User: The target is a bacterial ligand-binding SRPBCC domain-containing protein: MTTIYLETLIKADIHKVFDLARDIDLHQKSTSKTNEKAIAGRTSGLIEEGETVTWRARHLGVNQTLTTKIISMEKPSQFTDVMLKGAFKSMKHQHIFKQKNGSTVMIDIFEFESPLGWVGKLFNHFFLKDYMKKFLLQRNQLIREIAENHTIINI

The starting minibinder is: GPFSDLLDWAERVLSNPDDYSPSEVLAAVGIAIMFALAQLRQADEDSDDDDDEDAREQRRNARALLRRALRIARRALRR

Computed backbone of the complex, before any changes:
């Protein structure tokens, strides 16, 4: 099991940040280059507790689907999603939000396990973790830019 | 998401491997192999569905990706 921990300070109201982090439309717009589409479950709007979303994308000449579920939500302080179906053996993402002097601290605890046993554990530890962290940071930067009233989404 | 971004990066590297360092190429190969094996596992889990043609195509495409990734890895190891 590999764990990535991130903290992002966002100069915006906690309710705005919380809603951006669960916004299906924002996620789909942010990945338009990969043609990632929400094809089942909640396909637009703000995902709620107990709901699922199935994403389809084409990568490396192969169509892939990923299904996630919101297993807990306490507005505006946290929500947690898990992978029900996808390429990893397991994936869990905890989103935690704390108000700080008119700003929001967004905490991400992202846990995943590679499908390939001990080989995947070695590869995951030495290579995959660093790349996944890089791309999570890029996602969090986008949320911060939008939340702080930078309204440009370059797709 | 971040996994989708990872796969896009790997695709860019594998499309132009000479533009990247051997270590970057081997990382992208590892990602592609992991992804292809996951696709084969998923296709086996779905094999009793009404969409047998979709599962067969998924297997075919995953096997093609494995062969491509291994060719690129051999070339990178010679550098």
């Amino acid at each position: 099991m590999t764990t990535i921990y991130l903290e992002t300070l966002i100069k915006a109201d906690i309710h705005k940040v919380f809603d951006l982090a669960r916004d299906i439309d924002l996620h789909q717009k942010s990945t338009s280059k990969t043609n990632e589409k929400a094809i089942a479950g909640r396909t637009s709007g703000l995902i709620e507790e107990g709901e699922t979303v199935t994403w389809r994308a084409r990568h490396l000449g192969v169509n892939q689907t990923l299904t996630t579920k919101i297993i807990s939500m306490e507005k505006p302080s946290q929500f947690t999603d898990v992978m029900l179906k996808g390429a990893f053996k397991s994936m869990k993402h905890q989103h935690i939000f704390k108000q700080k002097n008119g700003s929001t601290v967004m905490i991400d605890i992202f846990e995943f396990e590679s499908p390939l046993g001990w080989v995947g554990k070695l590869f995951n530890h030495f290579f995959l973790k660093d790349y996944m962290k890089k791309f999570l940071l890029q996602r969090n930067q986008l949320i911060r830019e939008i939340a702080e009233n930078h309204t440009i989404i370059n797709i | 998401g971040p996994f989708s971004d990872l796969l896009d990066w790997a695709e860019r590297v594998l499309s132009n491997p000479d533009d990247y360092s051997p270590s970057e190429v081997l990382a992208a190969v590892g990602i592609a192999i992991m992804f292809a094996l996951a696709q084969l596992r998923q296709a086996d889990e779905d094999s009793d569905d009404d969409d047998d043609e979709d599962a067969r195509e998924q297997r075919r495409n995953a096997r093609a990706l494995l062969r491509r990734a291994l060719r690129i890895a051999r070339r990178a190891l010679r550098r």

Expert: Every structure and shift in binding here is predicted, not measured.

User: If we change the binder's leucine 6 to isoleucine and arginine 41 to valine, do we lose affinity?

Expert: Yes, predicted affinity falls. Leu6, in the binder's first helix, nestles among the target's Leu128, Tyr131, Met132 and Phe135, while Arg41 only grazes the target. Isoleucine branches nearer the backbone and may fit less well, but the variant cannot be placed reliably, and neither change is isolated.

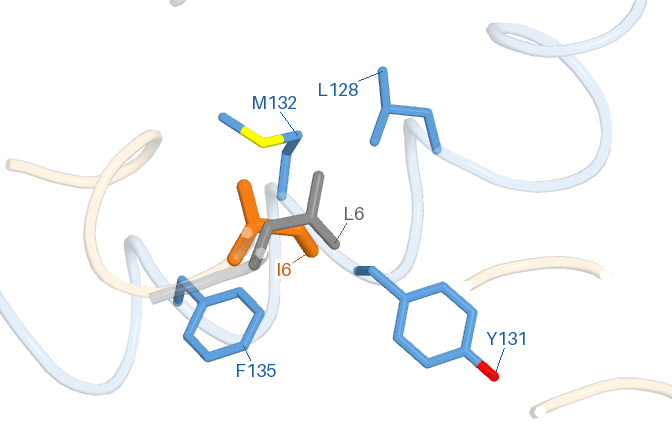
Leucine 6 to isoleucine, with the old side chain gray, the new orange, and target Leu128, Tyr131, Met132 and Phe135 blue. Only one of the repeated predictions is pictured each time, with dashes for its possible hydrogen bonds; the text follows the consensus of the predictions, so the two can differ.

User: After isoleucine 31 to histidine and asparagine 61 to tryptophan, how well does it bind?

Expert: Probably far less well. Ile31, in the second helix, meets target Phe123; Asn61, in the third, skims target Gly61 and Val62. The new arrangement is uncertain, but histidine may be too polar there, or tryptophan too bulky.

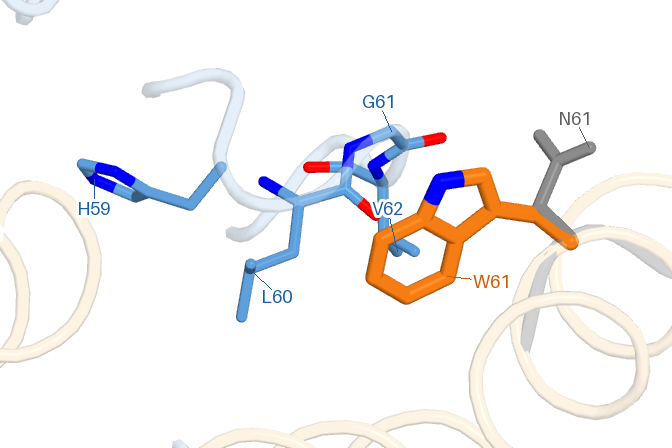
Asparagine 61 to tryptophan, overlaid on the baseline pose near target Gly61 and Val62.

User: Do glycine 1 to serine, phenylalanine 35 to aspartate, alanine 38 to glycine and aspartate 46 to glutamate strengthen or weaken the complex?

Expert: Neither, by prediction, so the baseline stays. Asp35 hydrogen-bonds to target Gln64 but gives up the ring's packing against target His59, Leu60 and Val62. Gly38 loses target Ala87, and Glu46 loses the salt bridge to target Lys85. New hydrogen bonds from Ser1 to target His27 and Glu36 may help compensate.

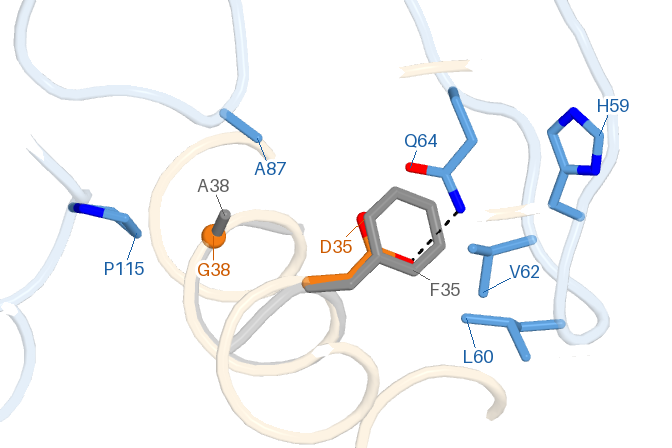
Phenylalanine 35 to aspartate and alanine 38 to glycine, near target His59, Gln64 and Ala87.

User: Evaluate tryptophan 9 to isoleucine with glutamine 39 to tyrosine against the baseline.

Expert: It probably underperforms. Trp9 rests against target Tyr131 and Phe135, and Gln39 against target Val62. Losing aromatic packing could explain this, though no dependable structure emerges.

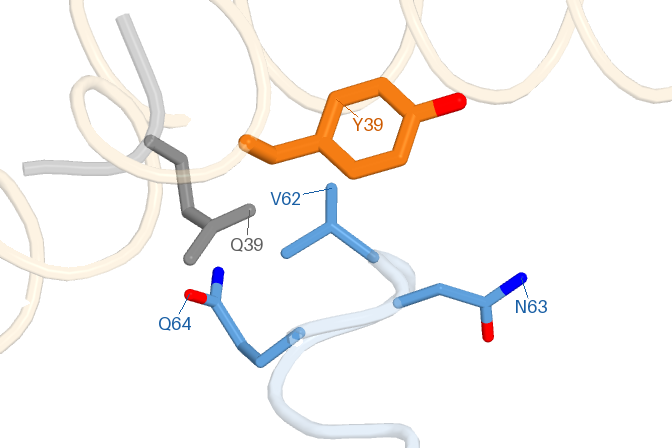
Glutamine 39 to tyrosine, near target Val62, Asn63 and Gln64.

User: How do aspartate 5 to isoleucine, glutamate 11 to phenylalanine, alanine 32 to tryptophan and leucine 65 to isoleucine look for binding?

Expert: Poor; predicted binding deteriorates sharply. Asp5 touches target Phe135. The other three surround target Leu60, with Glu11 hydrogen-bonding to its backbone. The new contacts are unresolved, but phenylalanine cannot keep that bond, and two large rings may crowd the loop.

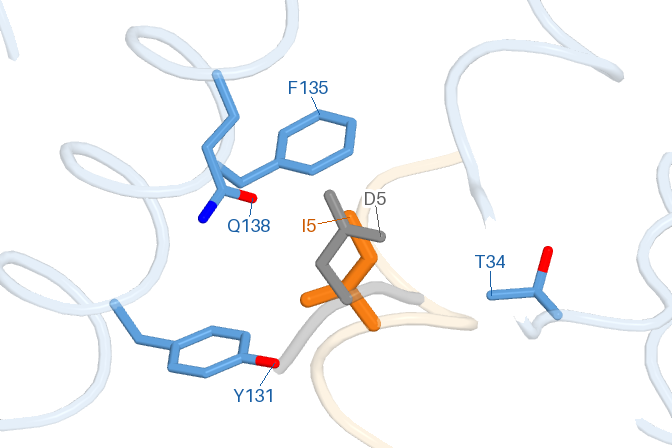
Aspartate 5 to isoleucine, near target Tyr131 and Phe135.

User: Do serine 4 to leucine, tryptophan 9 to tyrosine, glutamate 11 to isoleucine and leucine 65 to tryptophan push affinity up or down?

Expert: Down, in the prediction. Ser4 hydrogen-bonds to target Glu36 and His59, and Glu11 to target Leu60. Their greasy replacements cannot do so, which may matter, although this step yields no trustworthy pose.

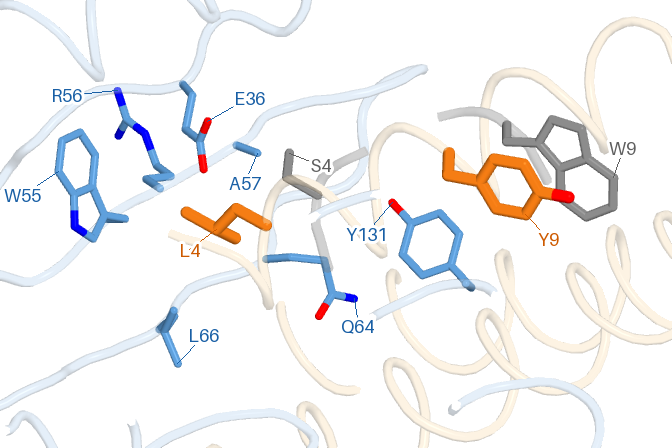
Serine 4 to leucine and tryptophan 9 to tyrosine, with target Glu36 and Tyr131.

User: If we change phenylalanine 3 to isoleucine, leucine 7 to serine, aspartate 8 to threonine and arginine 41 to glutamate, do we lose affinity?

Expert: Yes, computed affinity falls. Ile3 keeps target Phe88 and gains Leu66, but loses Ala87 and Met132. Ser7 gains a hydrogen bond to target His59, while positions 4 and 8 lose theirs. The second helix also loses target Phe123 and Leu116, so the losses seem to outweigh the gains.

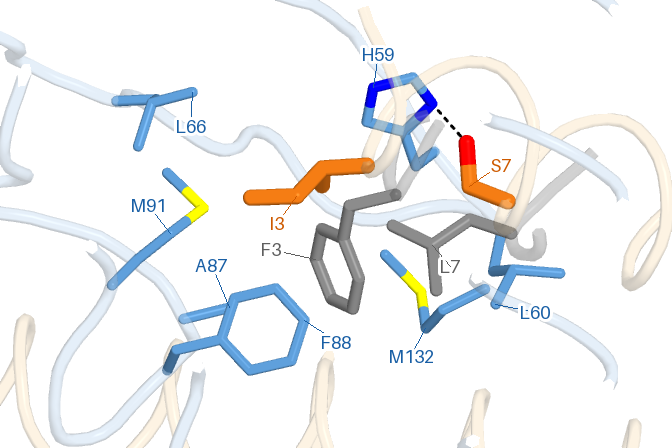
Phenylalanine 3 to isoleucine and leucine 7 to serine, near target His59, Leu66 and Phe88.

User: After aspartate 5 to serine, leucine 6 to tyrosine, aspartate 8 to leucine and glutamate 11 to glycine, how well does it bind?

Expert: Probably much less well. This step removes side chains that hydrogen-bond to target His59 and Leu60. Tyr6 may also overfill leucine's hydrophobic site, and glycine may loosen the helix, but the variant's placement is unclear.

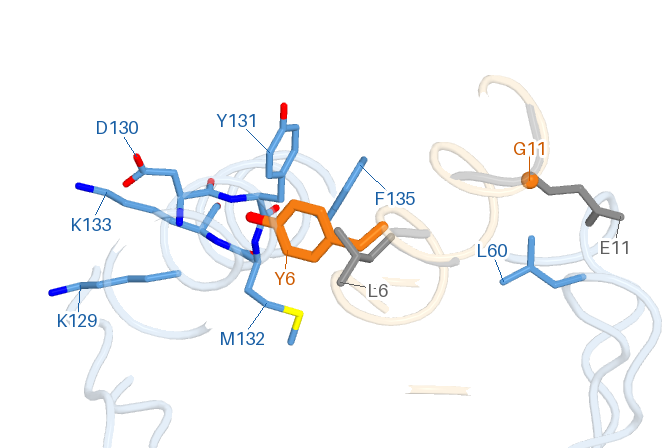
Leucine 6 to tyrosine and glutamate 11 to glycine, overlaid on the baseline pose near target Leu60, Tyr131 and Met132.

User: Do glycine 1 to aspartate, aspartate 5 to proline, tryptophan 9 to tyrosine and isoleucine 33 to valine strengthen or weaken the complex?

Expert: They are predicted to weaken it. Gly1's backbone bonds to target Glu36, which aspartate might repel. Proline could distort the helix beside target Phe135, and Tyr9 offers less surface than tryptophan. Ile33 has no lasting target contact. Without a reliable pose, these explanations remain guesses.

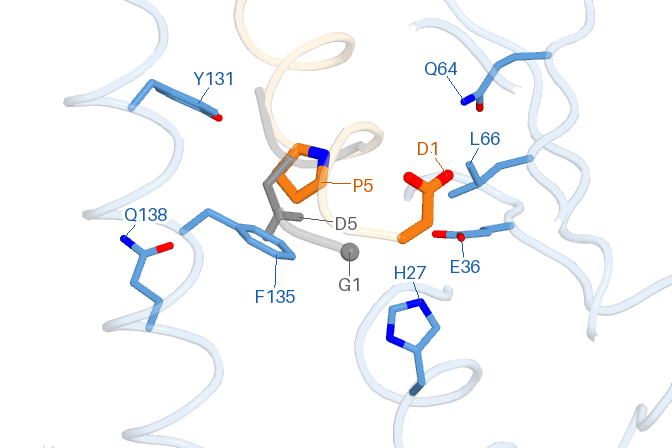
Glycine 1 to aspartate and aspartate 5 to proline, with target Glu36 and Phe135.

User: Evaluate leucine 7 to tyrosine with alanine 38 to glycine against the baseline.

Expert: It probably outperforms it by a wide margin, and becomes the new baseline. Leu7 contacts target His59, whereas Tyr7's ring also reaches Leu60. Gly38 only brushes target Ala87, perhaps letting the second helix settle differently: Arg41 now meets target Lys89, and Gln42 bonds to target Thr65's backbone, though Asp46 loses its salt bridge. Gly38 also appears in the earlier neutral step, but neither change is tested alone.

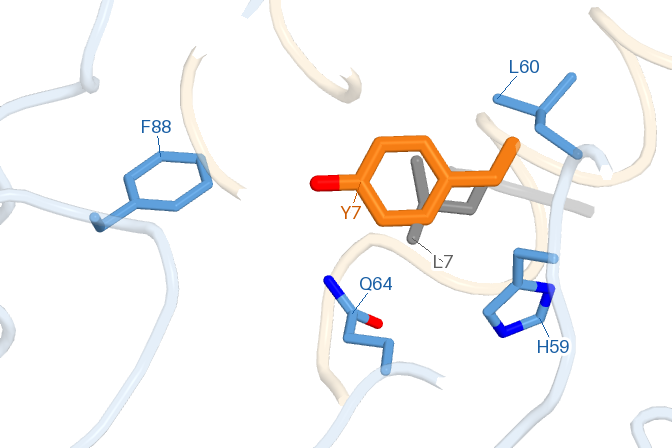
Leucine 7 to tyrosine, near target His59 and Leu60.

User: How do alanine 32 to glycine and arginine 41 to leucine look for binding?

Expert: Poor; modelled binding drops steeply. In this baseline, Arg41 hydrogen-bonds to target Phe88's backbone, which leucine's side chain cannot do. Gly32 may also soften the helix near target Leu60. The resulting geometry is uncertain.

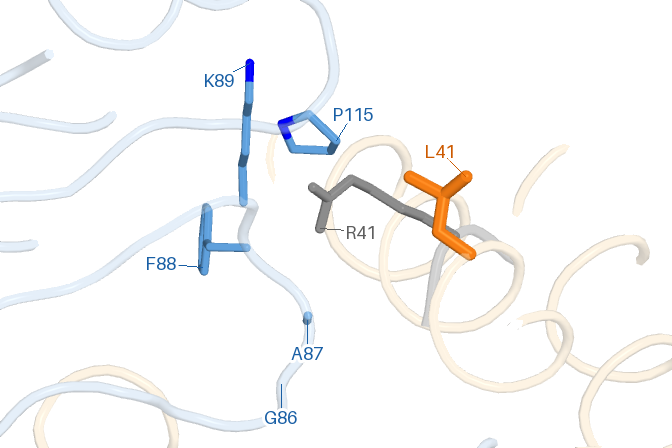
Arginine 41 to leucine, near target Phe88 and Lys89.

User: Do serine 4 to aspartate, tyrosine 7 to leucine, alanine 27 to isoleucine and arginine 41 to lysine push affinity up or down?

Expert: Far down, by prediction. Asp4 keeps a bond to target His59 but puts negative charge beside target Glu36. Leu7 loses target Leu60, and Lys41 holds none of arginine's contacts, suggesting charge alone is insufficient. Ile27 extends from target Phe127 to Tyr131, apparently too little to compensate.

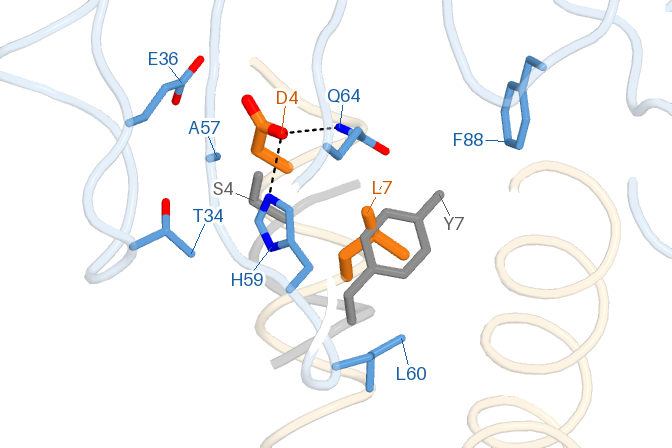
Serine 4 to aspartate and tyrosine 7 to leucine, near target Glu36, His59 and Leu60.

User: If we change aspartate 8 to histidine and leucine 37 to glutamine, do we lose affinity?

Expert: Yes, expected affinity falls a long way. Asp8 hydrogen-bonds to target His59, and Leu37 lightly touches target Pro115 and Leu116. Histidine may disrupt that bond, and glutamine may suit nonpolar neighbours poorly, but no firm structure shows which matters.

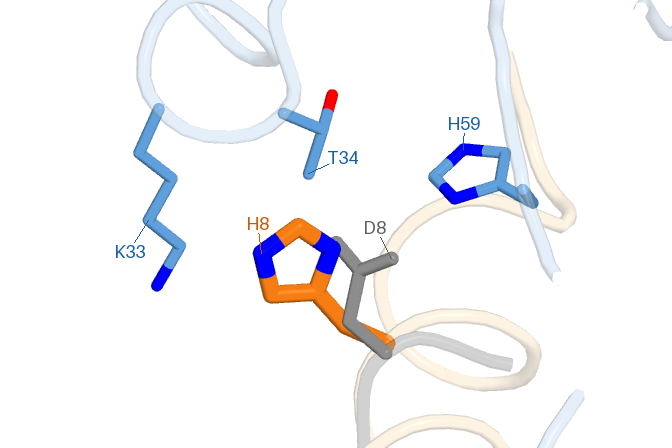
Aspartate 8 to histidine, near target Lys33, Thr34 and His59.

User: After aspartate 8 to serine, isoleucine 31 to phenylalanine, aspartate 46 to leucine and leucine 65 to lysine, how well does it bind?

Expert: Probably far worse. Ser8 may fall short of target His59, Phe31 may crowd target Phe123, and Lys65 brings charge where leucine meets target Leu60. Asp46 has little contact to lose. The binder's new position is unresolved.

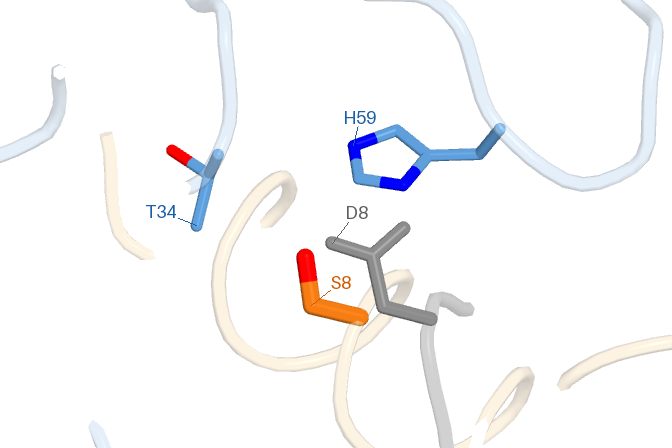
Aspartate 8 to serine, near target Thr34 and His59.

User: Do phenylalanine 3 to tyrosine, glutamine 39 to asparagine, arginine 41 to lysine and aspartate 46 to serine strengthen or weaken the complex?

Expert: They are predicted to weaken it greatly. Phe3 sits among target Phe88, Met91, Phe112 and Met132, where burying a hydroxyl could be costly. Shorter Asn39 may miss target Val62, and Arg41 is again gone. No reliable pose separates these possibilities.

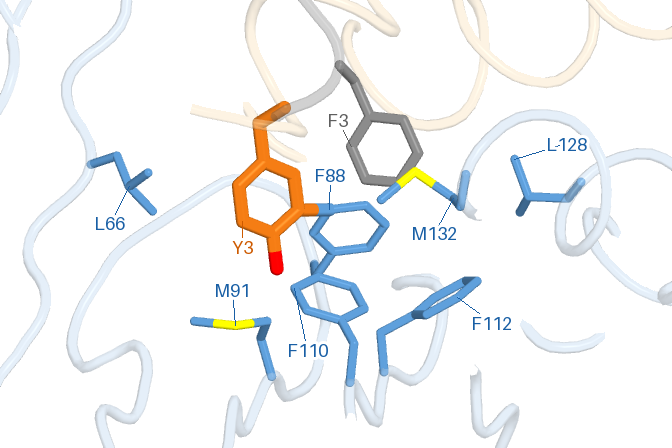
Phenylalanine 3 to tyrosine, near target Phe88, Met91, Phe112 and Met132.

User: Evaluate alanine 27 to isoleucine, phenylalanine 35 to histidine, aspartate 54 to glutamate and glutamine 58 to asparagine against the baseline.

Expert: This step probably outperforms it, and all four changes carry forward. His35 keeps the ring packing that Asp35 gives up, and adds hydrogen bonds to the backbone of target His59 and Val62. Longer Glu54 forms a salt bridge with target Arg56, and Asn58 bonds to target Asn63's backbone. Ile27 again adds target Tyr131, while Tyr7 loses target Leu60. No single change can take the credit.

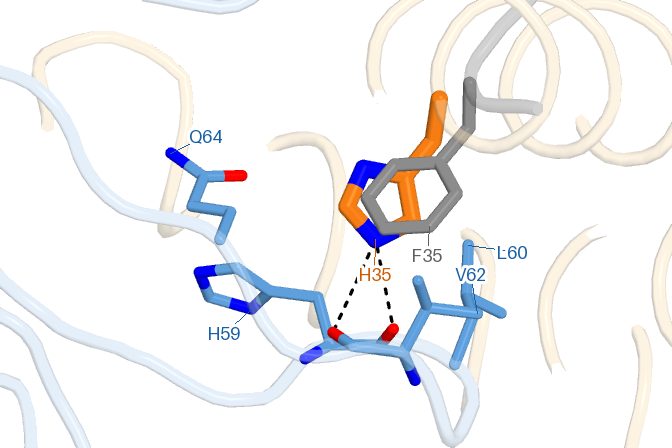
Phenylalanine 35 to histidine, near target His59, Leu60, Val62 and Gln64.

User: Which design is best overall?

Expert: The one with Tyr7, Ile27, His35, Gly38, Glu54 and Asn58, predicted to bind far better than the start: GPFSDLYDWAERVLSNPDDYSPSEVLIAVGIAIMHALGQLRQADEDSDDDDDEEARENRRNARALLRRALRIARRALRR

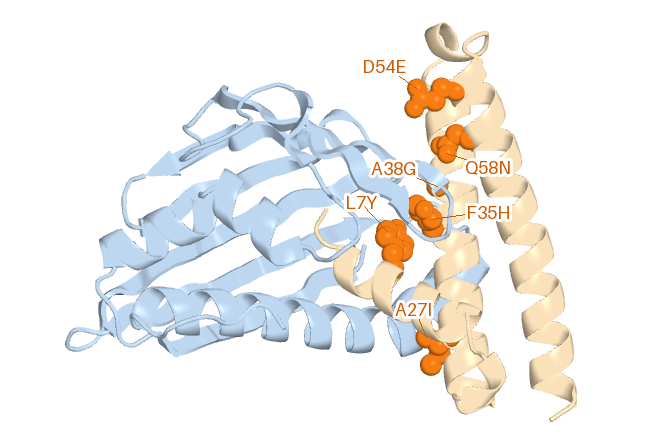
The final complex, with the target pale blue, the binder pale orange and changed side chains as orange spheres.

User: What does this target want from a binder?

Expert: The predictions favor hydrophobic binder residues Phe3, Leu6, Trp9, Ile27, Ile31 and Met34 against the target's nonpolar surface around Phe88, Phe123, Tyr131 and Phe135. Around target His59 and Leu60, they favor rings at binder positions 7 and 35, leucine at 65, and hydrogen bonds from Ser4, Asp8 and Glu11. The binder's Arg41, Gln42 and Asn58 engage target backbone, and Glu54 pairs with target Arg56.

They disfavor acids near target Glu36, extra bulk or polarity at binder positions 3, 6 and 31, greasy replacements for hydrogen-bonding residues, and replacing Arg41, even with lysine. Because every step combines changes, each preference is an inference.